Mutants of a minibinder against a Bacteroidales F-box domain-containing protein

An exposed tryptophan marks the binding site on the target, an F-box domain-containing protein from Bacteroidales, where it forms an aromatic patch with a phenylalanine and a tyrosine. The binder is a helical miniprotein of 70 residues. Nothing here is measured; every structure and outcome is predicted.

Target sequence: MSINAVKQELLSKLKQEHCFWSYNESSIKDIPDDILIEKTLLHLDLEEINQLFLIYPFRKIKQVWLDNLVPQEDYLYTLNRFLAWYYFKVKKPDVYIKSMATRHFNKMLITNMN

Starting binder: QSDALRMPAFAASFGKLDEHLIERVHRYWERKLAELEQSGERESAAAQAEMRAIDQALDELDAMLERFEQ

Structure prediction before any mutation:
């Protein structure tokens, strides 16, 4: 199955789960890679997460996770630790997530001050 | 050790159970068990060992999910 076919299958599953509830899901034909990765990590099953690692570079998936999920510390507490441990092979998930969330917010503070 | 058995043990280790995560993990291993049961190699020693590991993992995940029904 081609990379584009896998992306369209993932998009179809996200529509089936109504993960885009705030606008016209039936008309969505393509989404940014970052959004597809984020929504799949948040909402789809582990098989679909496995498919992300087949079609995207490891570093791309990890960067999306660090940028968009890890900063949601309380809301995604257990999910982030599971992802860190199982998919990103982090030895100390709790320490890593707290450190990377802090780095993210410090980076945002610097960007907003400029 | 099978990935099936590693996942319930990890989910229990943080003292915060996430029902949605446990349900996602449970659905994944249910699907894998069904795939193995329908495969042409289901009688192999490797497949039988994996199916037993998945059965045990599903039992552990079921016990976790029952805590949310109290």
């Amino acid at each position: 199955m081609s990379i584009n076919a896998v992306k369209q299958e993932l998009l179809s599953k996200l529509k089936q789960e109504h993960c885009f509830w705030s606008y016209n899901e039936s008309s969505i034909k393509d989404i940014p890679d970052d959004i597809l990765i984020e929504k799949t990590l948040l909402h789809l099953d582990l098989e679909e997460i496995n498919q992300l690692f087949l079609i995207y570079p490891f570093r791309k998936i990890k960067q999306v996770w660090l940028d968009n999920l890890v900063p949601q510390e309380d809301y995604l507490y257990t999910l982030n630790r599971f992802l860190a441990w199982y998919y990103f092979k982090v030895k100390k998930p709790d320490v890593y997530i707290k450190s990377m969330a802090t780095r993210h917010f410090n980076k945002m503070l610097i960007t907003n001050m400029n | 050790q099978s990935d099936a058995l590693r996942m319930p043990a990890f989910a229990a280790s943080f003292g915060k159970l996430d029902e949605h995560l446990i349900e996602r993990v449970h659905r994944y291993w249910e699907r894998k068990l069904a795939e193995l049961e329908q495969s042409g190699e289901r009688e192999s020693a490797a497949a039988q060992a994996e199916m037993r590991a998945i059965d045990q993992a599903l039992d552990e995940l079921d016990a976790m999910l029952e805590r949310f029904e109290q």

The binder's first helix lays Asp3, Arg6, Met7 and Phe10 across the target's Phe82, Trp85 and Tyr86. The following loop passes the target's Tyr77, Thr78 and Arg81, and the second helix reaches its Leu41 to Asn50 stretch. Each mutant is made from, and compared with, the best design so far, called the template.

1. R6Y weakens predicted binding. Arg6, in the binder's first helix, lies against the target's Trp85, and with tyrosine there the binder cannot be placed reliably. A flexible, positive side chain may suit the indole ring better than a second aromatic ring does.

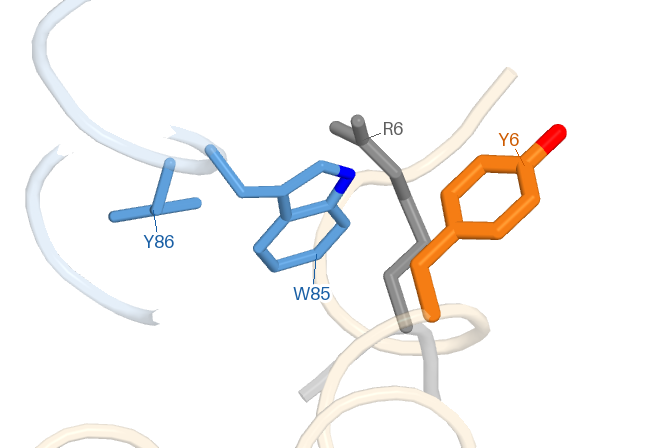
R6Y beside the target's Trp85 and Tyr86, with the old side chain gray, the new one orange and target residues blue. Dashes in these pictures mark polar contacts in a single prediction; the discussion ignores those that don't recur across predictions.

2. The interface after K16E and R31K is plausibly less stable in the model. In the template, loop residue Lys16 meets the target's Tyr77 and makes a backbone hydrogen bond to its Thr78, while Arg31 in the second helix forms salt bridges with the target's Asp45 and Glu48. The mutant's placement is uncertain, and either mutation could be responsible.

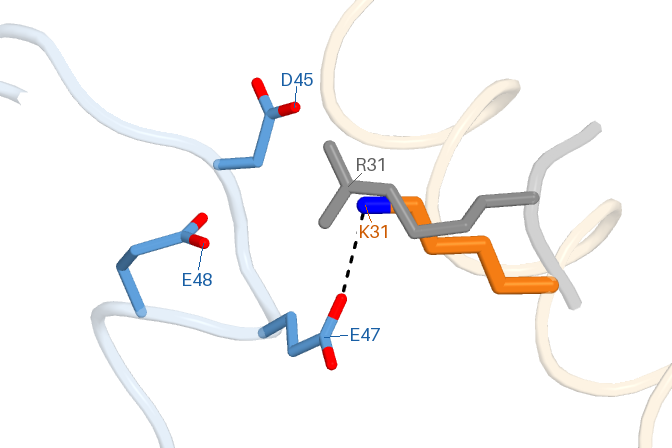
R31K near the target's Asp45, Glu47 and Glu48.

3. The F14L change seems to help predicted binding greatly, and this mutant becomes the template. Phe14 in the binder's loop touches only the target's Arg81, whereas leucine also reaches its Thr78. The binder's Val25 gains contact with the target's Phe82, suggesting that the smaller, branched side chain lets the binder settle more closely.

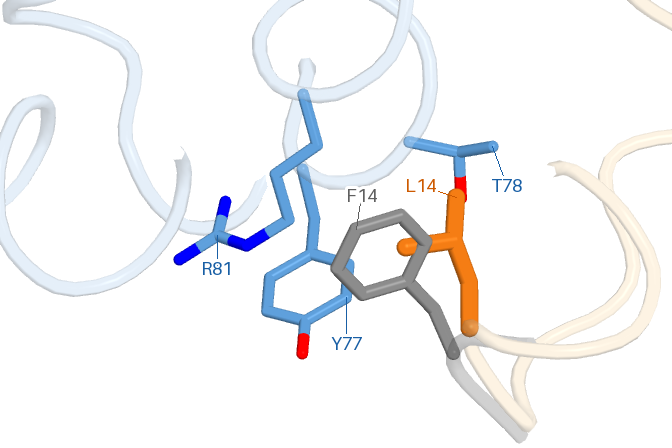
F14L with the target's Tyr77, Thr78 and Arg81.

4. Grafting L14K and L21F onto the template greatly loosens its predicted grip. Leu14 rests on the target's Thr78 and Arg81, and Leu21, in the second helix, fits among the target's Thr78, Leu79 and Phe82. No dependable arrangement emerges. Lysine may be repelled by the arginine, or phenylalanine may crowd a space suited to leucine.

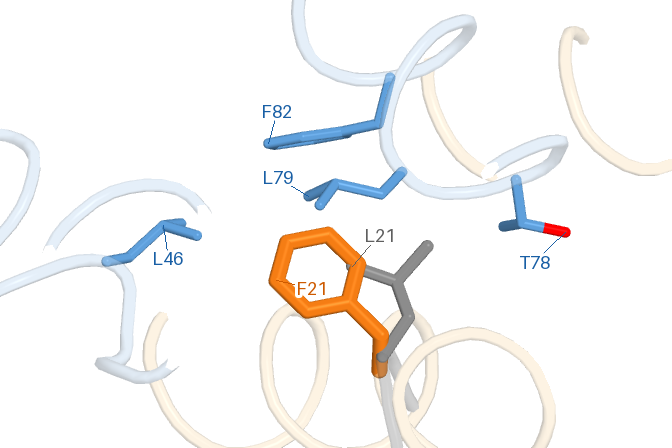
L21F among the target's Leu46, Thr78, Leu79 and Phe82.

5. K16E alone sharply weakens predicted binding. Lysine and glutamate both lean on the target's Tyr77, so the contacts do not explain the loss. One possibility is that a negative charge sits poorly near the target's Asp74.

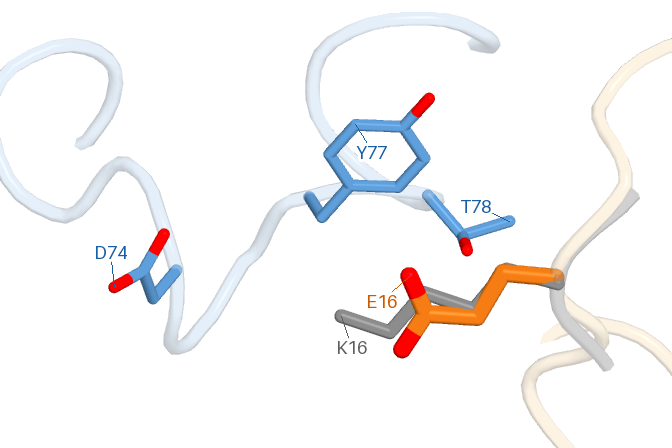
K16E beside the target's Asp74, Tyr77 and Thr78.

6. After L14P and R24Y, the modelled interface is plausibly far less stable. Arg24, in the binder's second helix, donates hydrogen bonds to the target's backbone at Leu41, Leu42 and Leu44, a network tyrosine cannot reproduce. Proline replaces the leucine lying on the target's Thr78 and Arg81 and may distort the loop. The mutant's position is unresolved.

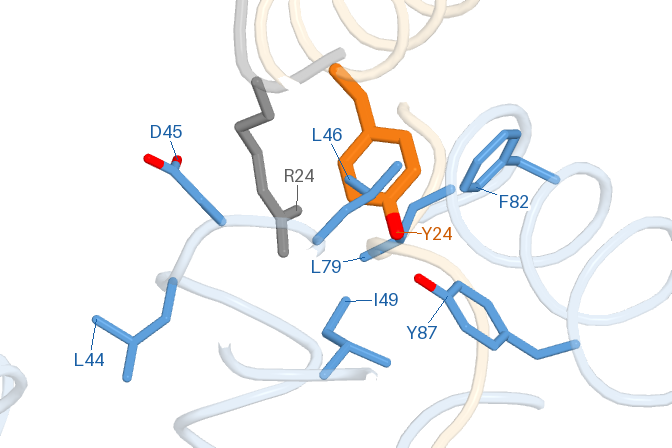
R24Y laid onto the template's pose, near the target's Leu44, Asp45, Leu46 and Ile49.

7. The D18N change seems to hurt predicted binding badly. Asp18 in the binder's loop sits against the target's Thr78, and the mutant has no trustworthy placement. Asparagine is nearly the same size, so the charge or hydrogen bonding of aspartate may matter, perhaps in shaping the loop.

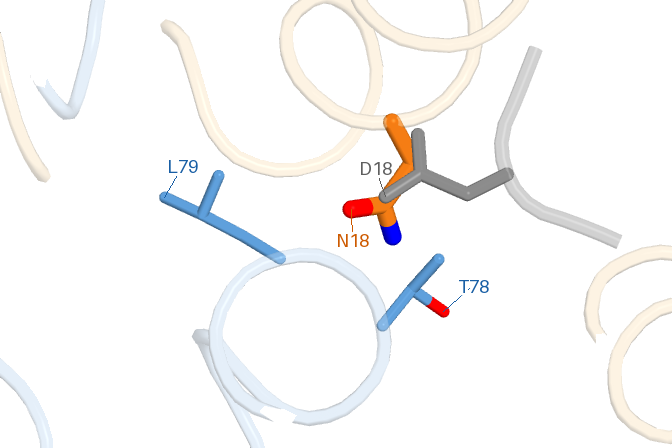
D18N next to the target's Thr78 and Leu79.

8. Putting V25Y into the template greatly loosens its computed grip. Val25, in the binder's second helix, nestles against the target's Leu46 and Phe82. Tyrosine is probably too bulky for that space, and the model finds no convincing fit.

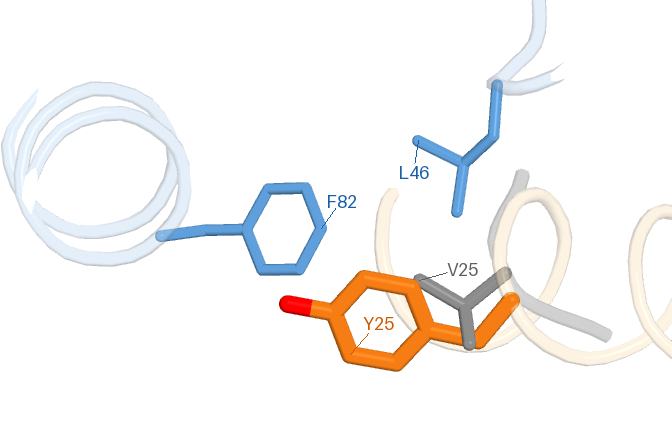
V25Y with the target's Leu46 and Phe82.

9. K16E with R31K, now on the template carrying Leu14, strongly weakens predicted binding. Binder position 16 trades contact with the target's Tyr77 for a backbone hydrogen bond to its Thr78. The binder's Arg31 here only grazes the target's Glu47 and Glu48, and lysine grazes just the former. K16E is very costly alone, so it could account for the loss.

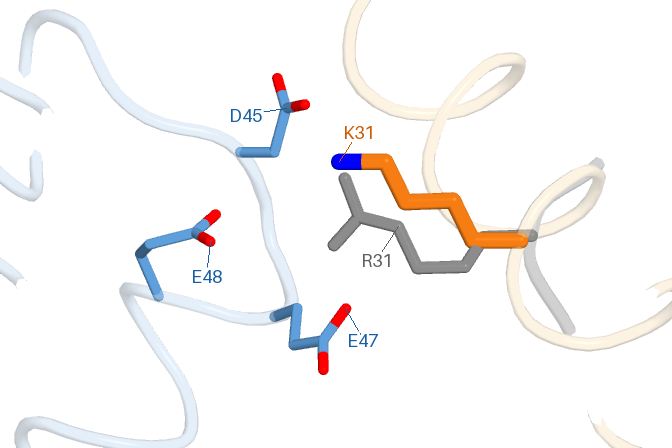
R31K alongside the target's Asp45, Glu47 and Glu48.

10. The modelled interface after D3L is plausibly much less stable. Asp3, early in the binder's first helix, touches the target's Tyr86 and hydrogen-bonds to it. A leucine side chain cannot make that bond, which may be why the mutant has no well-defined position.

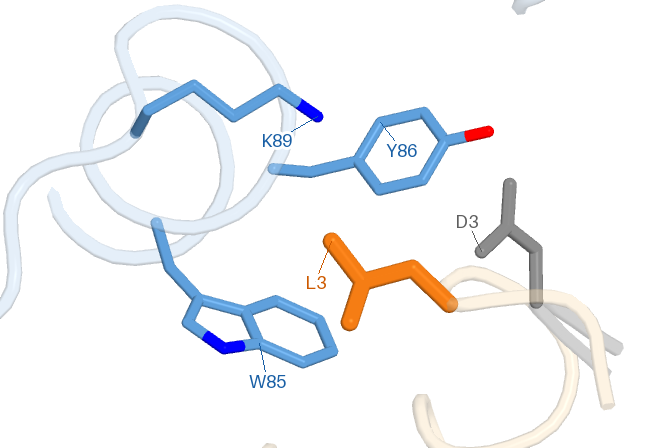
D3L near the target's Trp85, Tyr86 and Lys89.

11. Together, L21P and R24M seem to hurt predicted binding severely. The binder gives up the leucine that meets the target's Thr78, Leu79 and Phe82, and the arginine that holds the target's backbone. Proline may also disturb the second helix. The resulting complex is uncertain, and these effects cannot be separated.

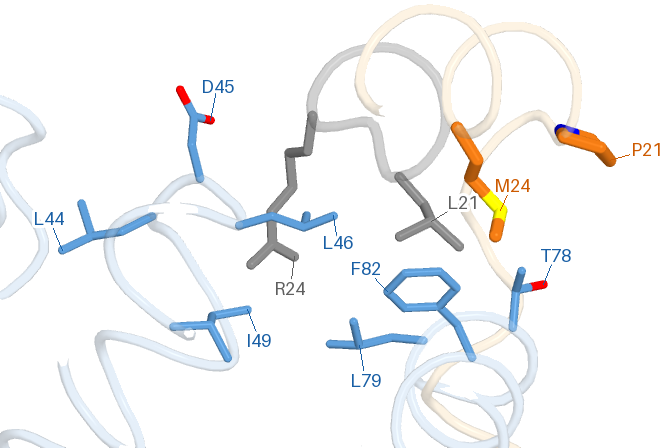
R24M and L21P laid onto the template's pose, with the target's Leu44, Leu46, Thr78, Leu79 and Phe82.

12. Grafting V25I and E69S onto the template improves its predicted grip, and both are carried forward. Isoleucine keeps valine's contacts with the target's Leu46 and Phe82, and its extra carbon may fill the space without a ring's bulk. Position 69, in the binder's third helix, makes no lasting target contact in either form, though its contribution cannot be excluded.

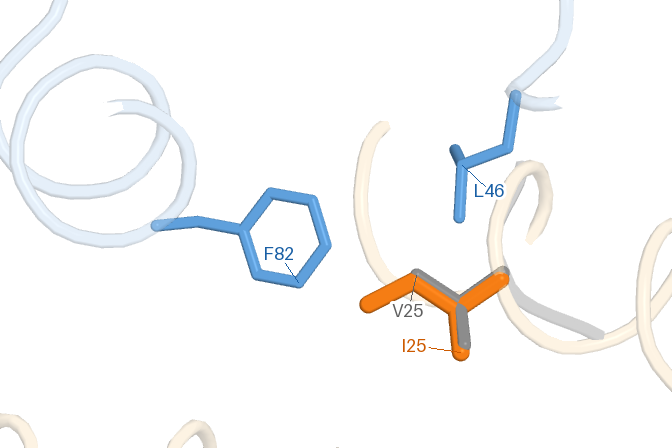
V25I beside the target's Leu46 and Phe82.

13. R24V with R31H greatly weakens predicted binding. Valine cannot replace the hydrogen bonds from the binder's Arg24 to the target's backbone, and the mutant cannot be positioned with confidence. The binder's Arg31 only brushes the target's Asp45, Glu47 and Glu48, making R24V the likelier cause.

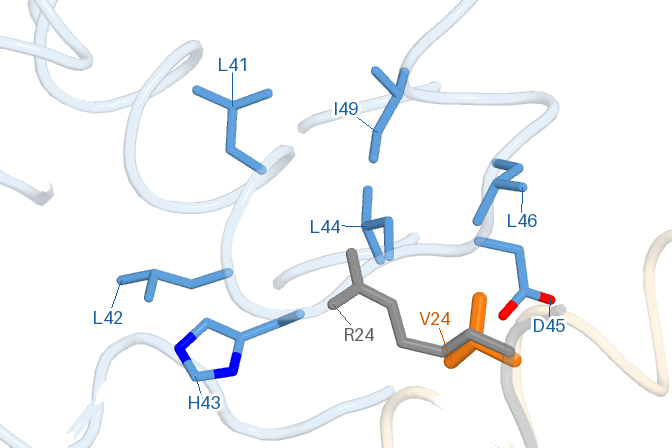
R24V laid onto the template's pose, near the target's Leu41 through Leu46 and Ile49.

14. With R6A and D18T, the computed interface is plausibly far less stable. Alanine lacks the reach of the binder's Arg6 across the target's Trp85, and threonine removes the loop's charge beside the target's Thr78. No clear binding mode remains. Both positions have also fared poorly in single mutants, so either could contribute.

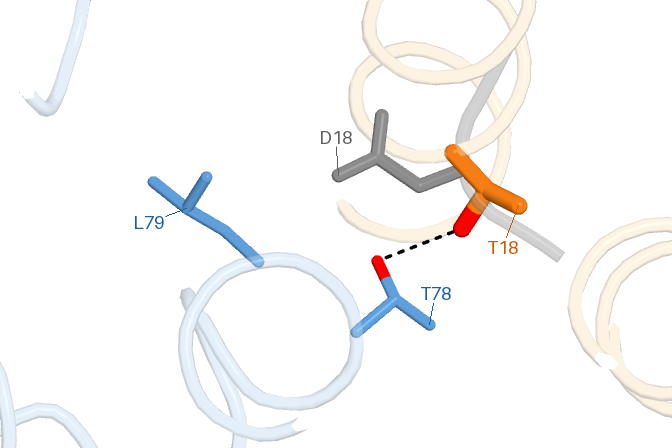
D18T beside the target's Thr78 and Leu79.

15. The D3Y and M7S changes seem to do great harm to predicted binding. The binder's Met7 spans the target's Leu46, Phe82, Trp85 and Tyr86, a nonpolar surface that serine is unlikely to cover. Tyrosine meanwhile replaces the aspartate bonded to the target's Tyr86. The mutant's placement is doubtful, and either loss may matter.

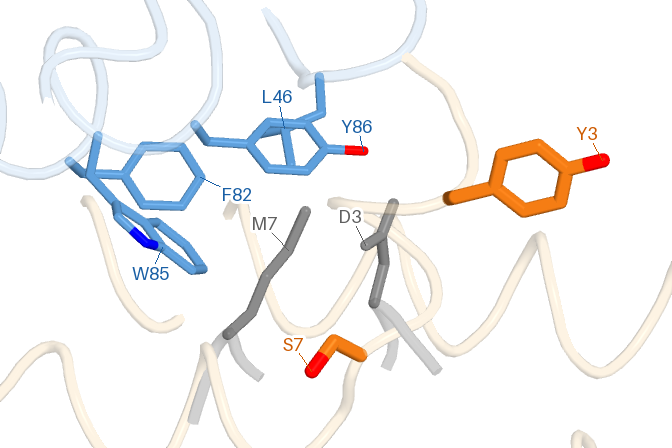
M7S and D3Y laid onto the template's pose, with the target's Leu46, Phe82, Trp85 and Tyr86.

16. Adding A11L and R31K to the template tightens its expected grip, and both are kept. Ala11, in the binder's first helix, has no persistent target contact, while leucine just reaches the target's Thr78. Lys31 skims the target's Glu47, where arginine also skims its Asp45 and Glu48. Such faint contacts do not explain the gain or assign it to either mutation.

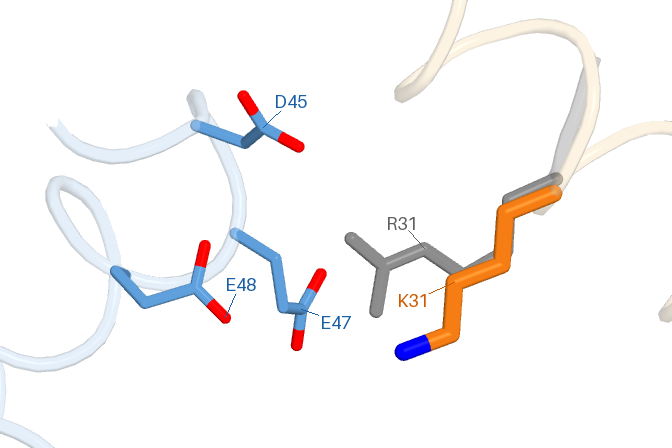
R31K with the target's Asp45, Glu47 and Glu48.

17. L14F with K32T sharply weakens predicted binding. Phe14 adds the target's Tyr77 to leucine's contacts, and binder position 32, in the second helix, stays off the interface. Elsewhere, the binder's Asp3 and Lys16 lose their respective hydrogen bonds to the target's Tyr86 and the backbone of its Asp74, and the binder's Met7 leaves the target's Leu46. The ring may push the binder out of register, consistent with mutant 3, although K32T is not tested alone.

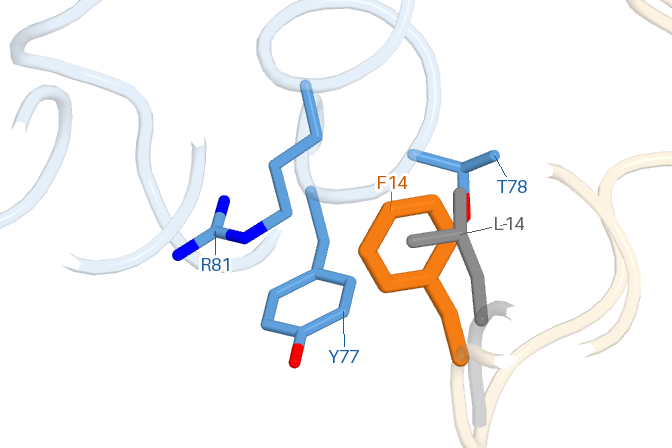
L14F with the target's Tyr77, Thr78 and Arg81.

The best design is mutant 16, which carries A11L, F14L, V25I, R31K and E69S. It is predicted to bind far better than the start, with a confidently modelled interface.

Final binder: QSDALRMPAFLASLGKLDEHLIERIHRYWEKKLAELEQSGERESAAAQAEMRAIDQALDELDAMLERFSQ

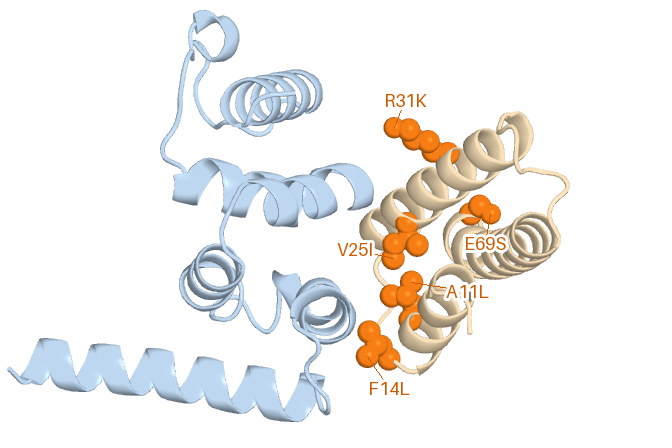
The final complex, with the target pale blue, the binder pale orange and side chains that differ from the start as orange spheres.

The predictions favor a binder that covers the target's Leu46, Thr78, Phe82 and Trp85 with closely fitted nonpolar side chains, here the binder's Met7, Phe10, Leu14, Leu21 and Ile25. Leucine in place of phenylalanine at position 14 is the only gain traced to a single mutation. Isoleucine at 25 and leucine at 11 are favored as members of pairs.

Around this core, the favored binder has Asp3 bonding to the target's Tyr86, Arg6 on the target's Trp85, Lys16 and Asp18 in its loop, and Arg24 holding the target's backbone. Its Phe10, Arg27 and Tyr28 make contacts but are never varied, while position 31 accepts arginine or lysine. The predictions argue against aromatic rings at binder positions 6, 14 and 25, a negative charge at 16, and loss of aspartate at 3 or 18. On the evidence of paired mutations only, they also disfavor proline at 14 and replacing the binder's Met7, Leu21 or Arg24.